Student: The target is a DUF402 domain-containing protein from Clostridium, possibly just one domain of it: MKRKSTDRTYLKRVIDRDFISICVDDYDFKGYITLFKMNKVTQDCIIKYGEKNICVIDNGYKMMQYVPLNENYTLTAFCDKNNKLVQWYFDITYRNGIGDDGIPFYDDLYLDIVILPPSDIHLLDKDELDEARDTKEINDEQYNLACNVANKLMNDISNDRIPLFKRYETDLNHLLELVKR

The starting binder is a nanobody: DVQLVESGGGLVQAGGSLRVSCAASGRTSILQYMGWFRQAPGKEREFVAAILWSGGSTYYADSVKGRFTISRDSAKNTVYLQMNSLKPEDTAVYYCAAGYAIYRNSRGPELRAEYWGQGTQVTVSS

Co-folded model of the target and the binder:
């Protein structure tokens, strides 16, 4: 289980960046929304999902991440330089929190769900989760939590029960305006 | 909608101490920080101190480090600025501010004020 920071300072390819986090408490979301804006990168990043090659990082790309309070996942919208959605990315998490520096973090449980628009769903890194249990980096409770959360998310995605998919454009525009100031 | 109300300003002799406070009301759950700016006559408004709402990290302008202390009472949505070893150059209107932070190129936060109080006068006599 690795603690990850939403500002992604570990991504060395990003050499000019903006980051903002806001705390939100409204009708359908309570938590943090972050924007990581990758103004300039040294190299693009292309990921293969089955037969598809998807560019997920390049100049002007953004990651807007929902970090819900009291949930075991985060949801990231990957957007291109024109603010078009490239993919949805769920991280399955043991704990979501905020650091003393005001930057949200999450304790990653390895398992990820990627949705390529409109509805191409990929469950990723089950082998990393299995290895983490086998090497005792996580216990059986943490392992079962990751599997159960992933199964619930897969069901909710398939039944159109993810309200965040419908609000992201508004949230992205809001955060882009705040970062310009 | 967030409202900020300062109190505690006044006149004090150089070397003295003063404490100002700011109470936030309204939709305070969305705030990332609260803090203080000040403006002397004929000068631009300048940052003084801030405290992050979550985590409680504090930030100070170099001109006040070691003399001023920011703290908060989250139950009352109130921040305090304890000003010690006051100098005539600390004379200003002190504005409570609240808003959000931007982080550019992994530097410390750039604090953006979205909400302002009306200001409280602090005067330090020689």

Where does it sit?

Tutor: Along a target strand from D18 to D26, between a helix bearing L178 and V179 and a loop around D101. Numbering is sequential along each chain, not an antibody scheme. Every verdict on binding is a prediction drawn from a modelled interface, so structures and outcomes alike are computed, not measured.

Student: Each step edits the best design so far, the parent sequence. What do Y103F and R112D do?

Tutor: Binder Y103 lies against target F19 and I103 and hydrogen-bonds to the F19 and D101 backbones, while R112 bonds to target R181's backbone. Computed binding falls sharply, so the parent sequence stays. The model finds no reliable placement for the binder, leaving no contacts to show which edit is responsible.

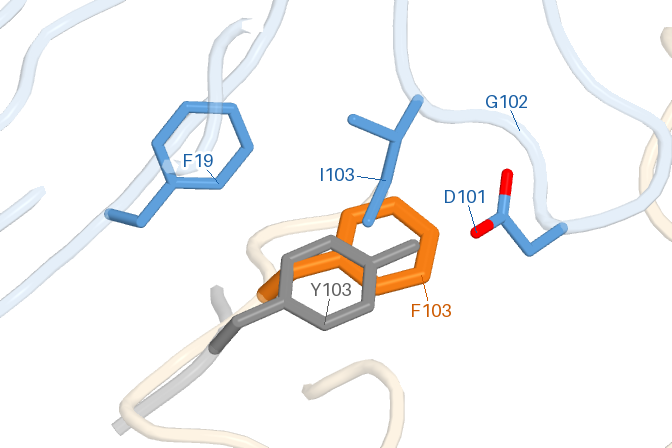
Y103F is shown near target F19, D101 and I103, with the old side chain gray, the new one orange and target residues blue. These views use one predicted model apiece and draw its polar contacts as dashes; only those that persist from model to model count as bonds in the text.

Student: What about I102M?

Tutor: The isoleucine rests on target V179. Computed binding is about unchanged, and the edit is not kept. Methionine also touches V179, so it probably does the same hydrophobic job.

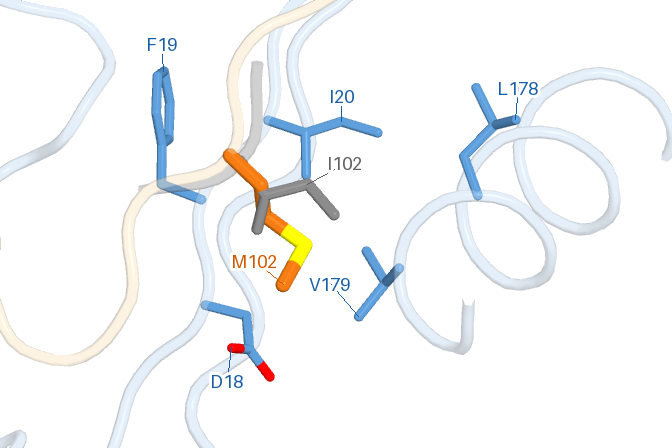
I102M is shown with target I20, L178 and V179.

Student: And L52I with S57T?

Tutor: In CDR2, L52 touches target D101 and S57 bonds to target D100's backbone. Computed binding goes up, and both edits enter the parent sequence. Those contacts persist, and binder S54 gains a bond to target G99's backbone. The two beta-branched side chains may steady the loop, though their shares cannot be separated.

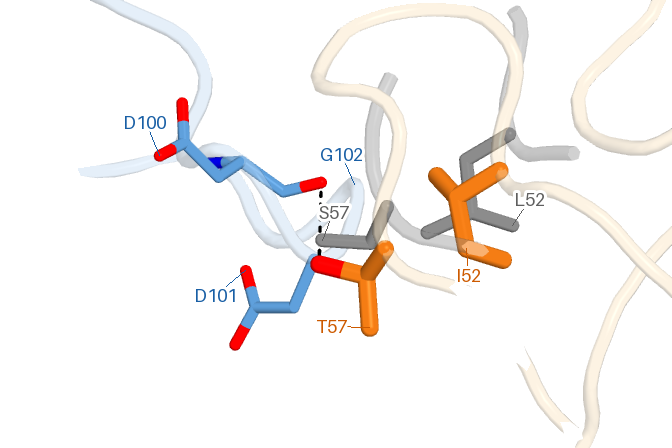
L52I and S57T appear beside target D100, D101 and G102.

Student: What happens with Y103R?

Tutor: This replaces the CDR3 tyrosine lying on target F19 and I103. The design is more likely to bind, by the model, and becomes the parent sequence. The pose shifts: arginine lies against target I20 and bonds to the L178 backbone. Binder I102 now pairs backbones with target S21, and R104 forms a salt bridge with target D7, although binder Q32 and Y100 lose earlier contacts. The benefit probably comes from this realignment along the strand.

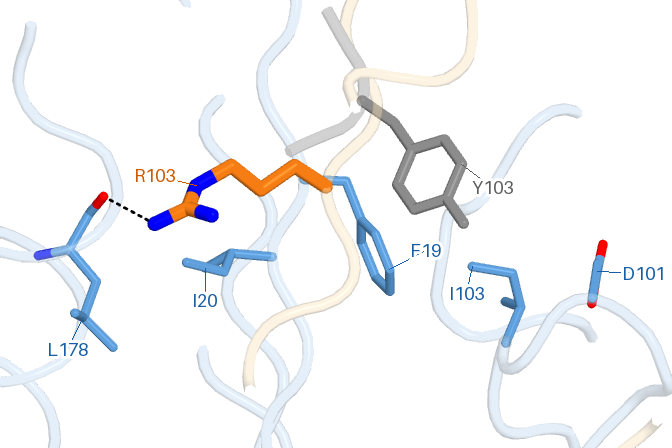
Y103R is drawn with target F19, I20, I103 and L178.

Student: How do Q32Y and I52M fare?

Tutor: Q32, in CDR1, bonds to target S21's backbone, and I52 touches target D101. Computed binding goes down, so both are discarded. The tyrosine spreads over target S21, I22, C23, Y32 and G102, but methionine only grazes G102, and binder S106 loses its bonds to target R17. The added bulk may displace CDR3.

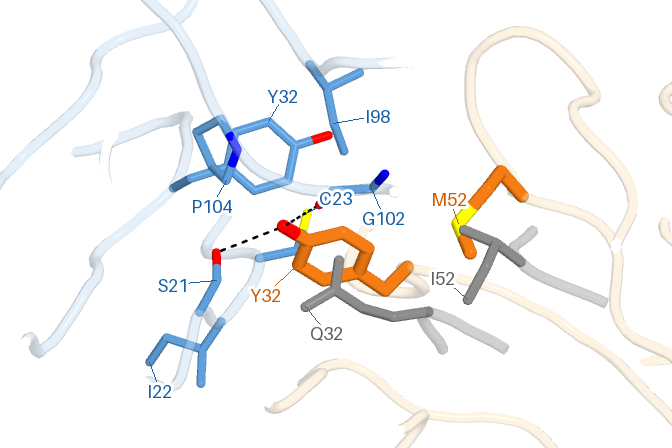
Q32Y and I52M are shown among target S21, I22, C23, Y32 and G102.

Student: And T57I with Y59F?

Tutor: In CDR2, T57 bonds to target D100's backbone, while Y59 just brushes target D101. Computed binding holds level, and the parent sequence stands. Isoleucine leans on target D100 and D101, and phenylalanine makes no lasting contact. A new backbone bond from binder G55 to target D100 may offset the lost one.

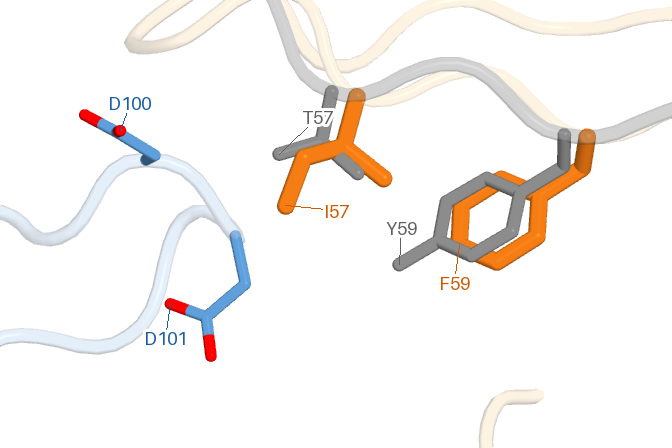
T57I and Y59F are drawn beside target D100 and D101.

Student: What of Q32L with N105Y?

Tutor: Q32 has its bond to target S21, and N105, in CDR3, skims target R17 and D18. By the model, this pair is less likely to bind, and it is dropped. Leucine meets target I22 and C23, while tyrosine reaches target D18, R181 and the V179 backbone. Both replacements of Q32 remove its amide, which may matter, but neither comes alone.

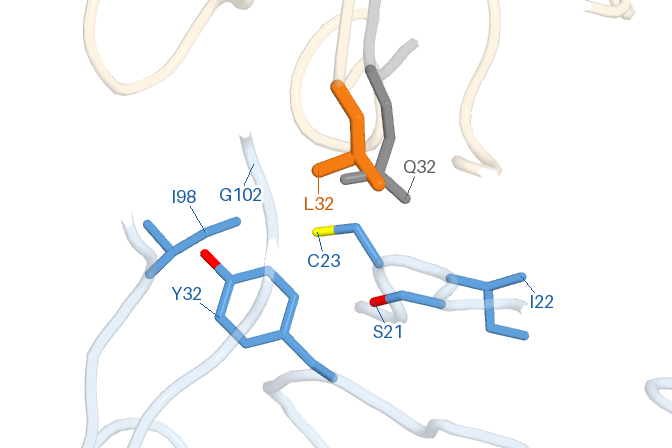
Q32L appears with target S21, I22 and C23.

Student: What do R104Y and S106N do?

Tutor: In CDR3, R104 lies on target F19 and I103 and forms salt bridges with D7 and D101. S106 bonds to target R17's backbone. Computed binding rises, and the parent sequence takes both edits. Tyrosine keeps the packing and a backbone pairing with target F19, and bonds to the D101 and G102 backbones. N106 has no stable partner, while binder S29 and I30 gain contacts along target C23 to D25. A ring with a polar tip plausibly suits this hydrophobic patch edged by backbone, though the step doesn't isolate it.

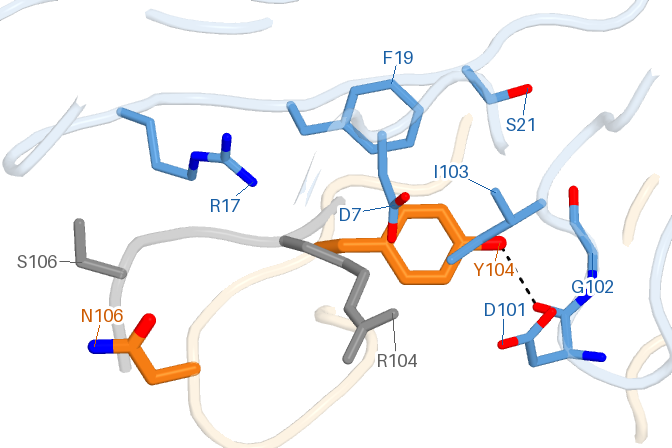
R104Y and S106N are shown with target D7, R17, F19, D101 and I103.

Student: How about R103H with N105T?

Tutor: R103 now forms a salt bridge with target D18, lies on I20 and bonds to the V179 backbone; binder N105 has no regular contact. Computed binding scarcely moves, so neither is kept. Histidine hydrogen-bonds to target D18 and still covers I20, which may suffice, and threonine stays unengaged.

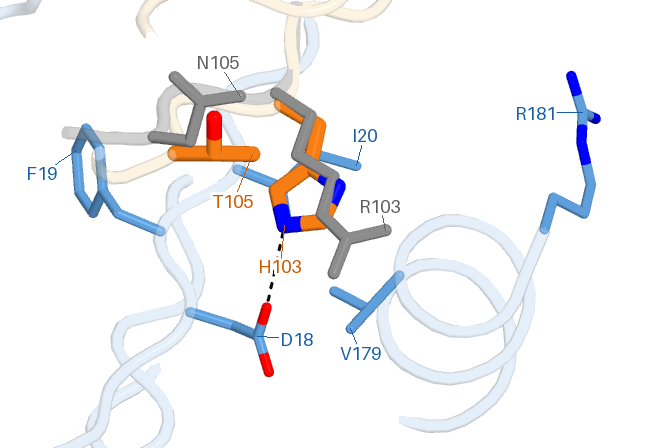
R103H and N105T appear near target D18, I20 and V179.

Student: And S29F with R103H?

Tutor: S29, in CDR1, hydrogen-bonds to target D25, and R103 spans target D18, I20 and V179. The model makes this design far less likely to bind, and it is set aside. Phenylalanine presses on target C23, D25, K30 and L69, while binder I30 loses target V24 and D25. Histidine keeps arginine's partners and is tolerated in the previous step, so suspicion falls on placing a large nonpolar ring beside an aspartate.

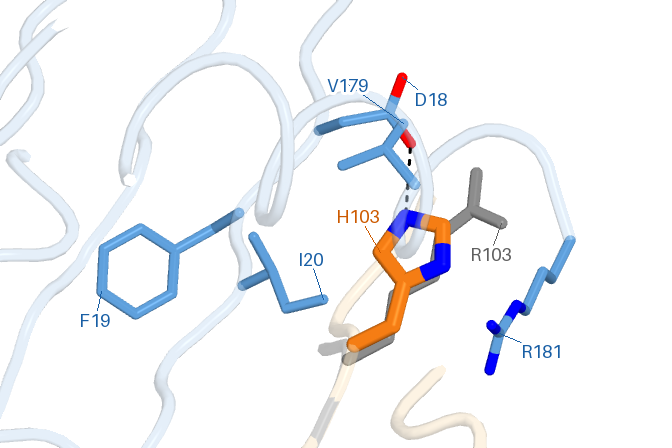
R103H is drawn with target D18, I20 and V179.

Student: What comes of I30W and Y100H?

Tutor: I30, in CDR1, covers target C23 to D25. Y100, in CDR3, rests on target I22 and H174, bonds to H174 and pairs backbones with C23. Computed binding drops steeply, leaving the parent sequence in place. Tryptophan keeps isoleucine's partners and adds target L69, but binder S29 loses its bond to target D25, and histidine retains only the backbone pairing. Crowding in CDR1, lost reach to the helix, or both could be responsible.

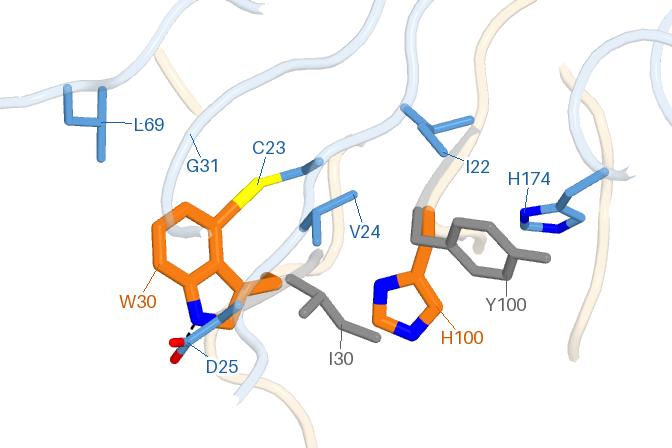
I30W and Y100H are shown with target I22, C23, D25 and H174.

Student: What does I102L do alone?

Tutor: I102 pairs its backbone with target S21. Computed binding goes down, so isoleucine stays. Leucine keeps the pairing and touches target G102, but binder I30 loses target V24 and D25. Beta branching may favor this strand-like stretch; methionine's neutral result belongs to the earlier pose, which lacks the pairing.

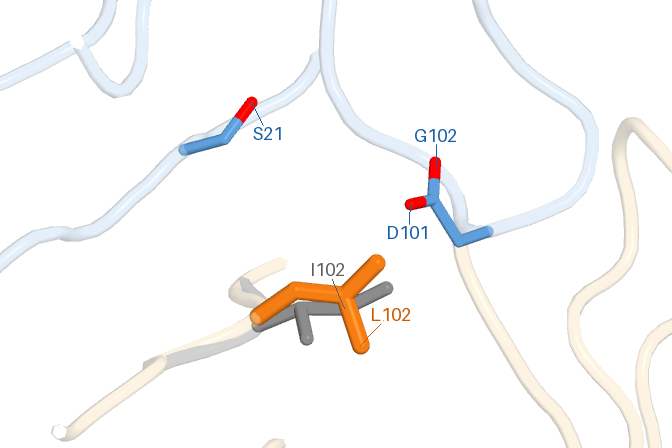
I102L is drawn near target S21, D101 and G102.

Student: And I102L with E114D?

Tutor: I102 pairs with target S21, while E114, late in CDR3, has no lasting contact in this pose. The pair is less likely to bind, by the model, and is not kept. The pairing survives, aspartate only brushes target R181, and binder I30 loses target D25. Leucine alone could explain the decline.

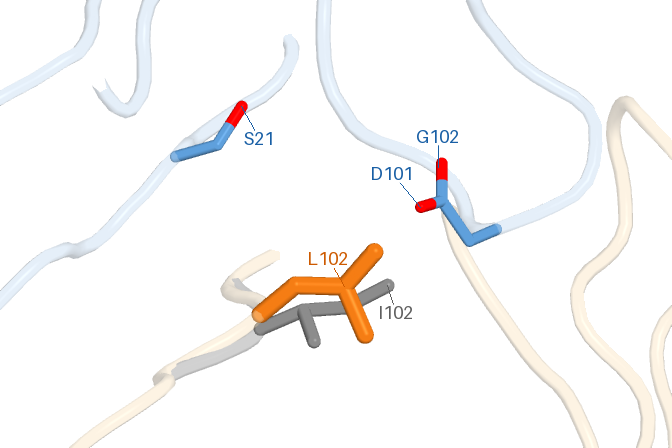
I102L appears beside target S21, D101 and G102.

Student: What about I102L with E110V?

Tutor: I102 has its S21 pairing, and E110, also in CDR3, holds nothing on the target. Computed binding declines, and the parent sequence remains. Leucine adds target G102, and valine finds no partner. Binder N106 gains bonds to the target I15 and R17 backbones, but S29 and I30 lose strand contacts, perhaps a costlier loss.

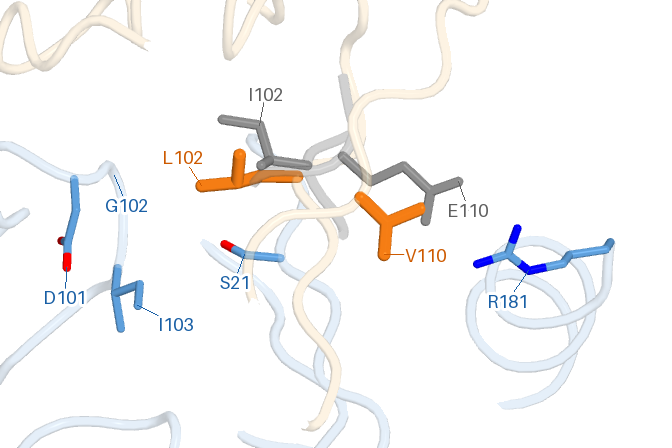
I102L and E110V are shown with target S21, G102 and R181.

Student: And S29F with I102L?

Tutor: The old residues bond to target D25 and S21, respectively. Computed binding goes down a long way, and both edits are dropped. Phenylalanine touches D25 without the hydrogen bond, leucine adds target G102, and binder I30 loses target C23 to D25. The fall exceeds that for leucine alone, again suggesting that position 29 has little room for a ring.

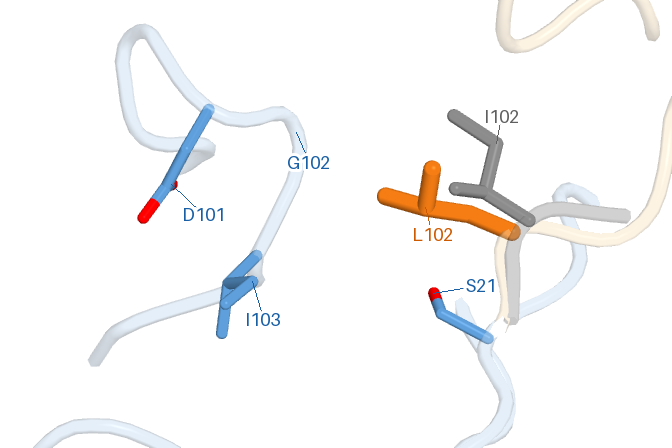
I102L is shown among target S21, D101, G102 and I103.

Student: How does W53L with I102L fare?

Tutor: W53, in CDR2, has no consistent target contact, and I102 pairs with target S21. By the model, binding is less likely, so neither is adopted. L53 stays unengaged and L102 keeps the pairing. The contacts don't explain the result, though it resembles I102L alone.

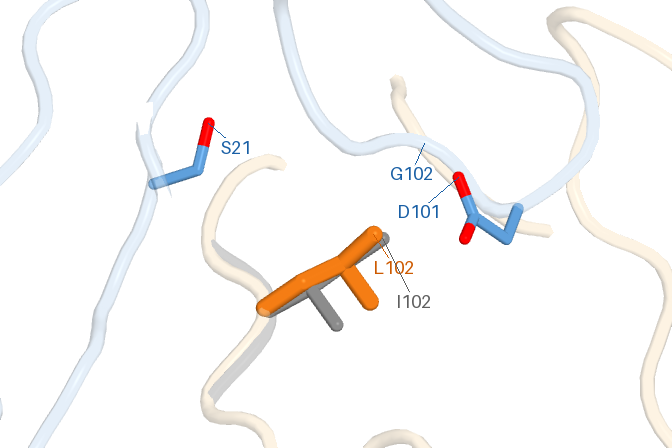
I102L is drawn with target S21, D101 and G102.

Student: Which design is best overall?

Tutor: The one carrying L52I, S57T, Y103R, R104Y and S106N. Its computed binding is far above the start's, and its interface is predicted with confidence: DVQLVESGGGLVQAGGSLRVSCAASGRTSILQYMGWFRQAPGKEREFVAAIIWSGGTTYYADSVKGRFTISRDSAKNTVYLQMNSLKPEDTAVYYCAAGYAIRYNNRGPELRAEYWGQGTQVTVSS

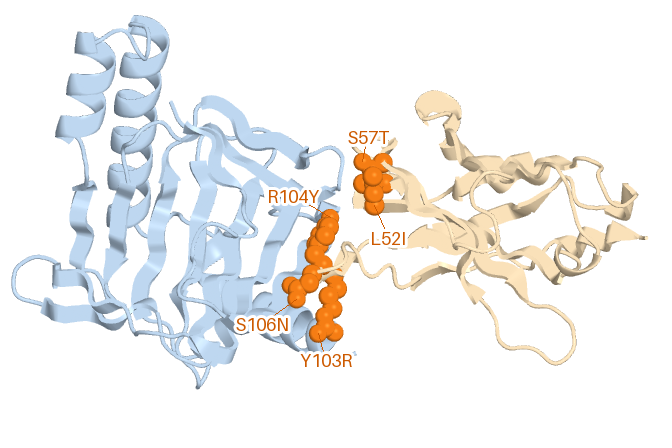
The whole final complex shows the target in pale blue and the binder in pale orange, with side chains that differ from the start as orange spheres.

Student: So what does this target want from a binder?

Tutor: The predictions favor a CDR3 running along the target strand, with binder Y100, I102 and Y104 pairing backbones with target C23, S21 and F19. They favor tyrosine at 100 to reach target H174, isoleucine over leucine at 102, and tyrosine at 104 over target F19 and I103. Position 103 suits arginine or histidine, which can bond to target D18 while covering I20.

In CDR1, they favor small, polar S29 beside target D25, hydrophobic I30 on the strand, and Q32 bonding to target S21. Compact binder residues I52, S54 and T57 hold the target from I98 to D101, and R112 holds target R181. The models argue against leucine at 102 and a bulky ring at 29 and, less certainly because the edits come paired, against enlarging 30, replacing Q32 or Y100, or making 112 acidic. Extra contacts from a larger side chain bring no predicted gain when its neighbors lose theirs.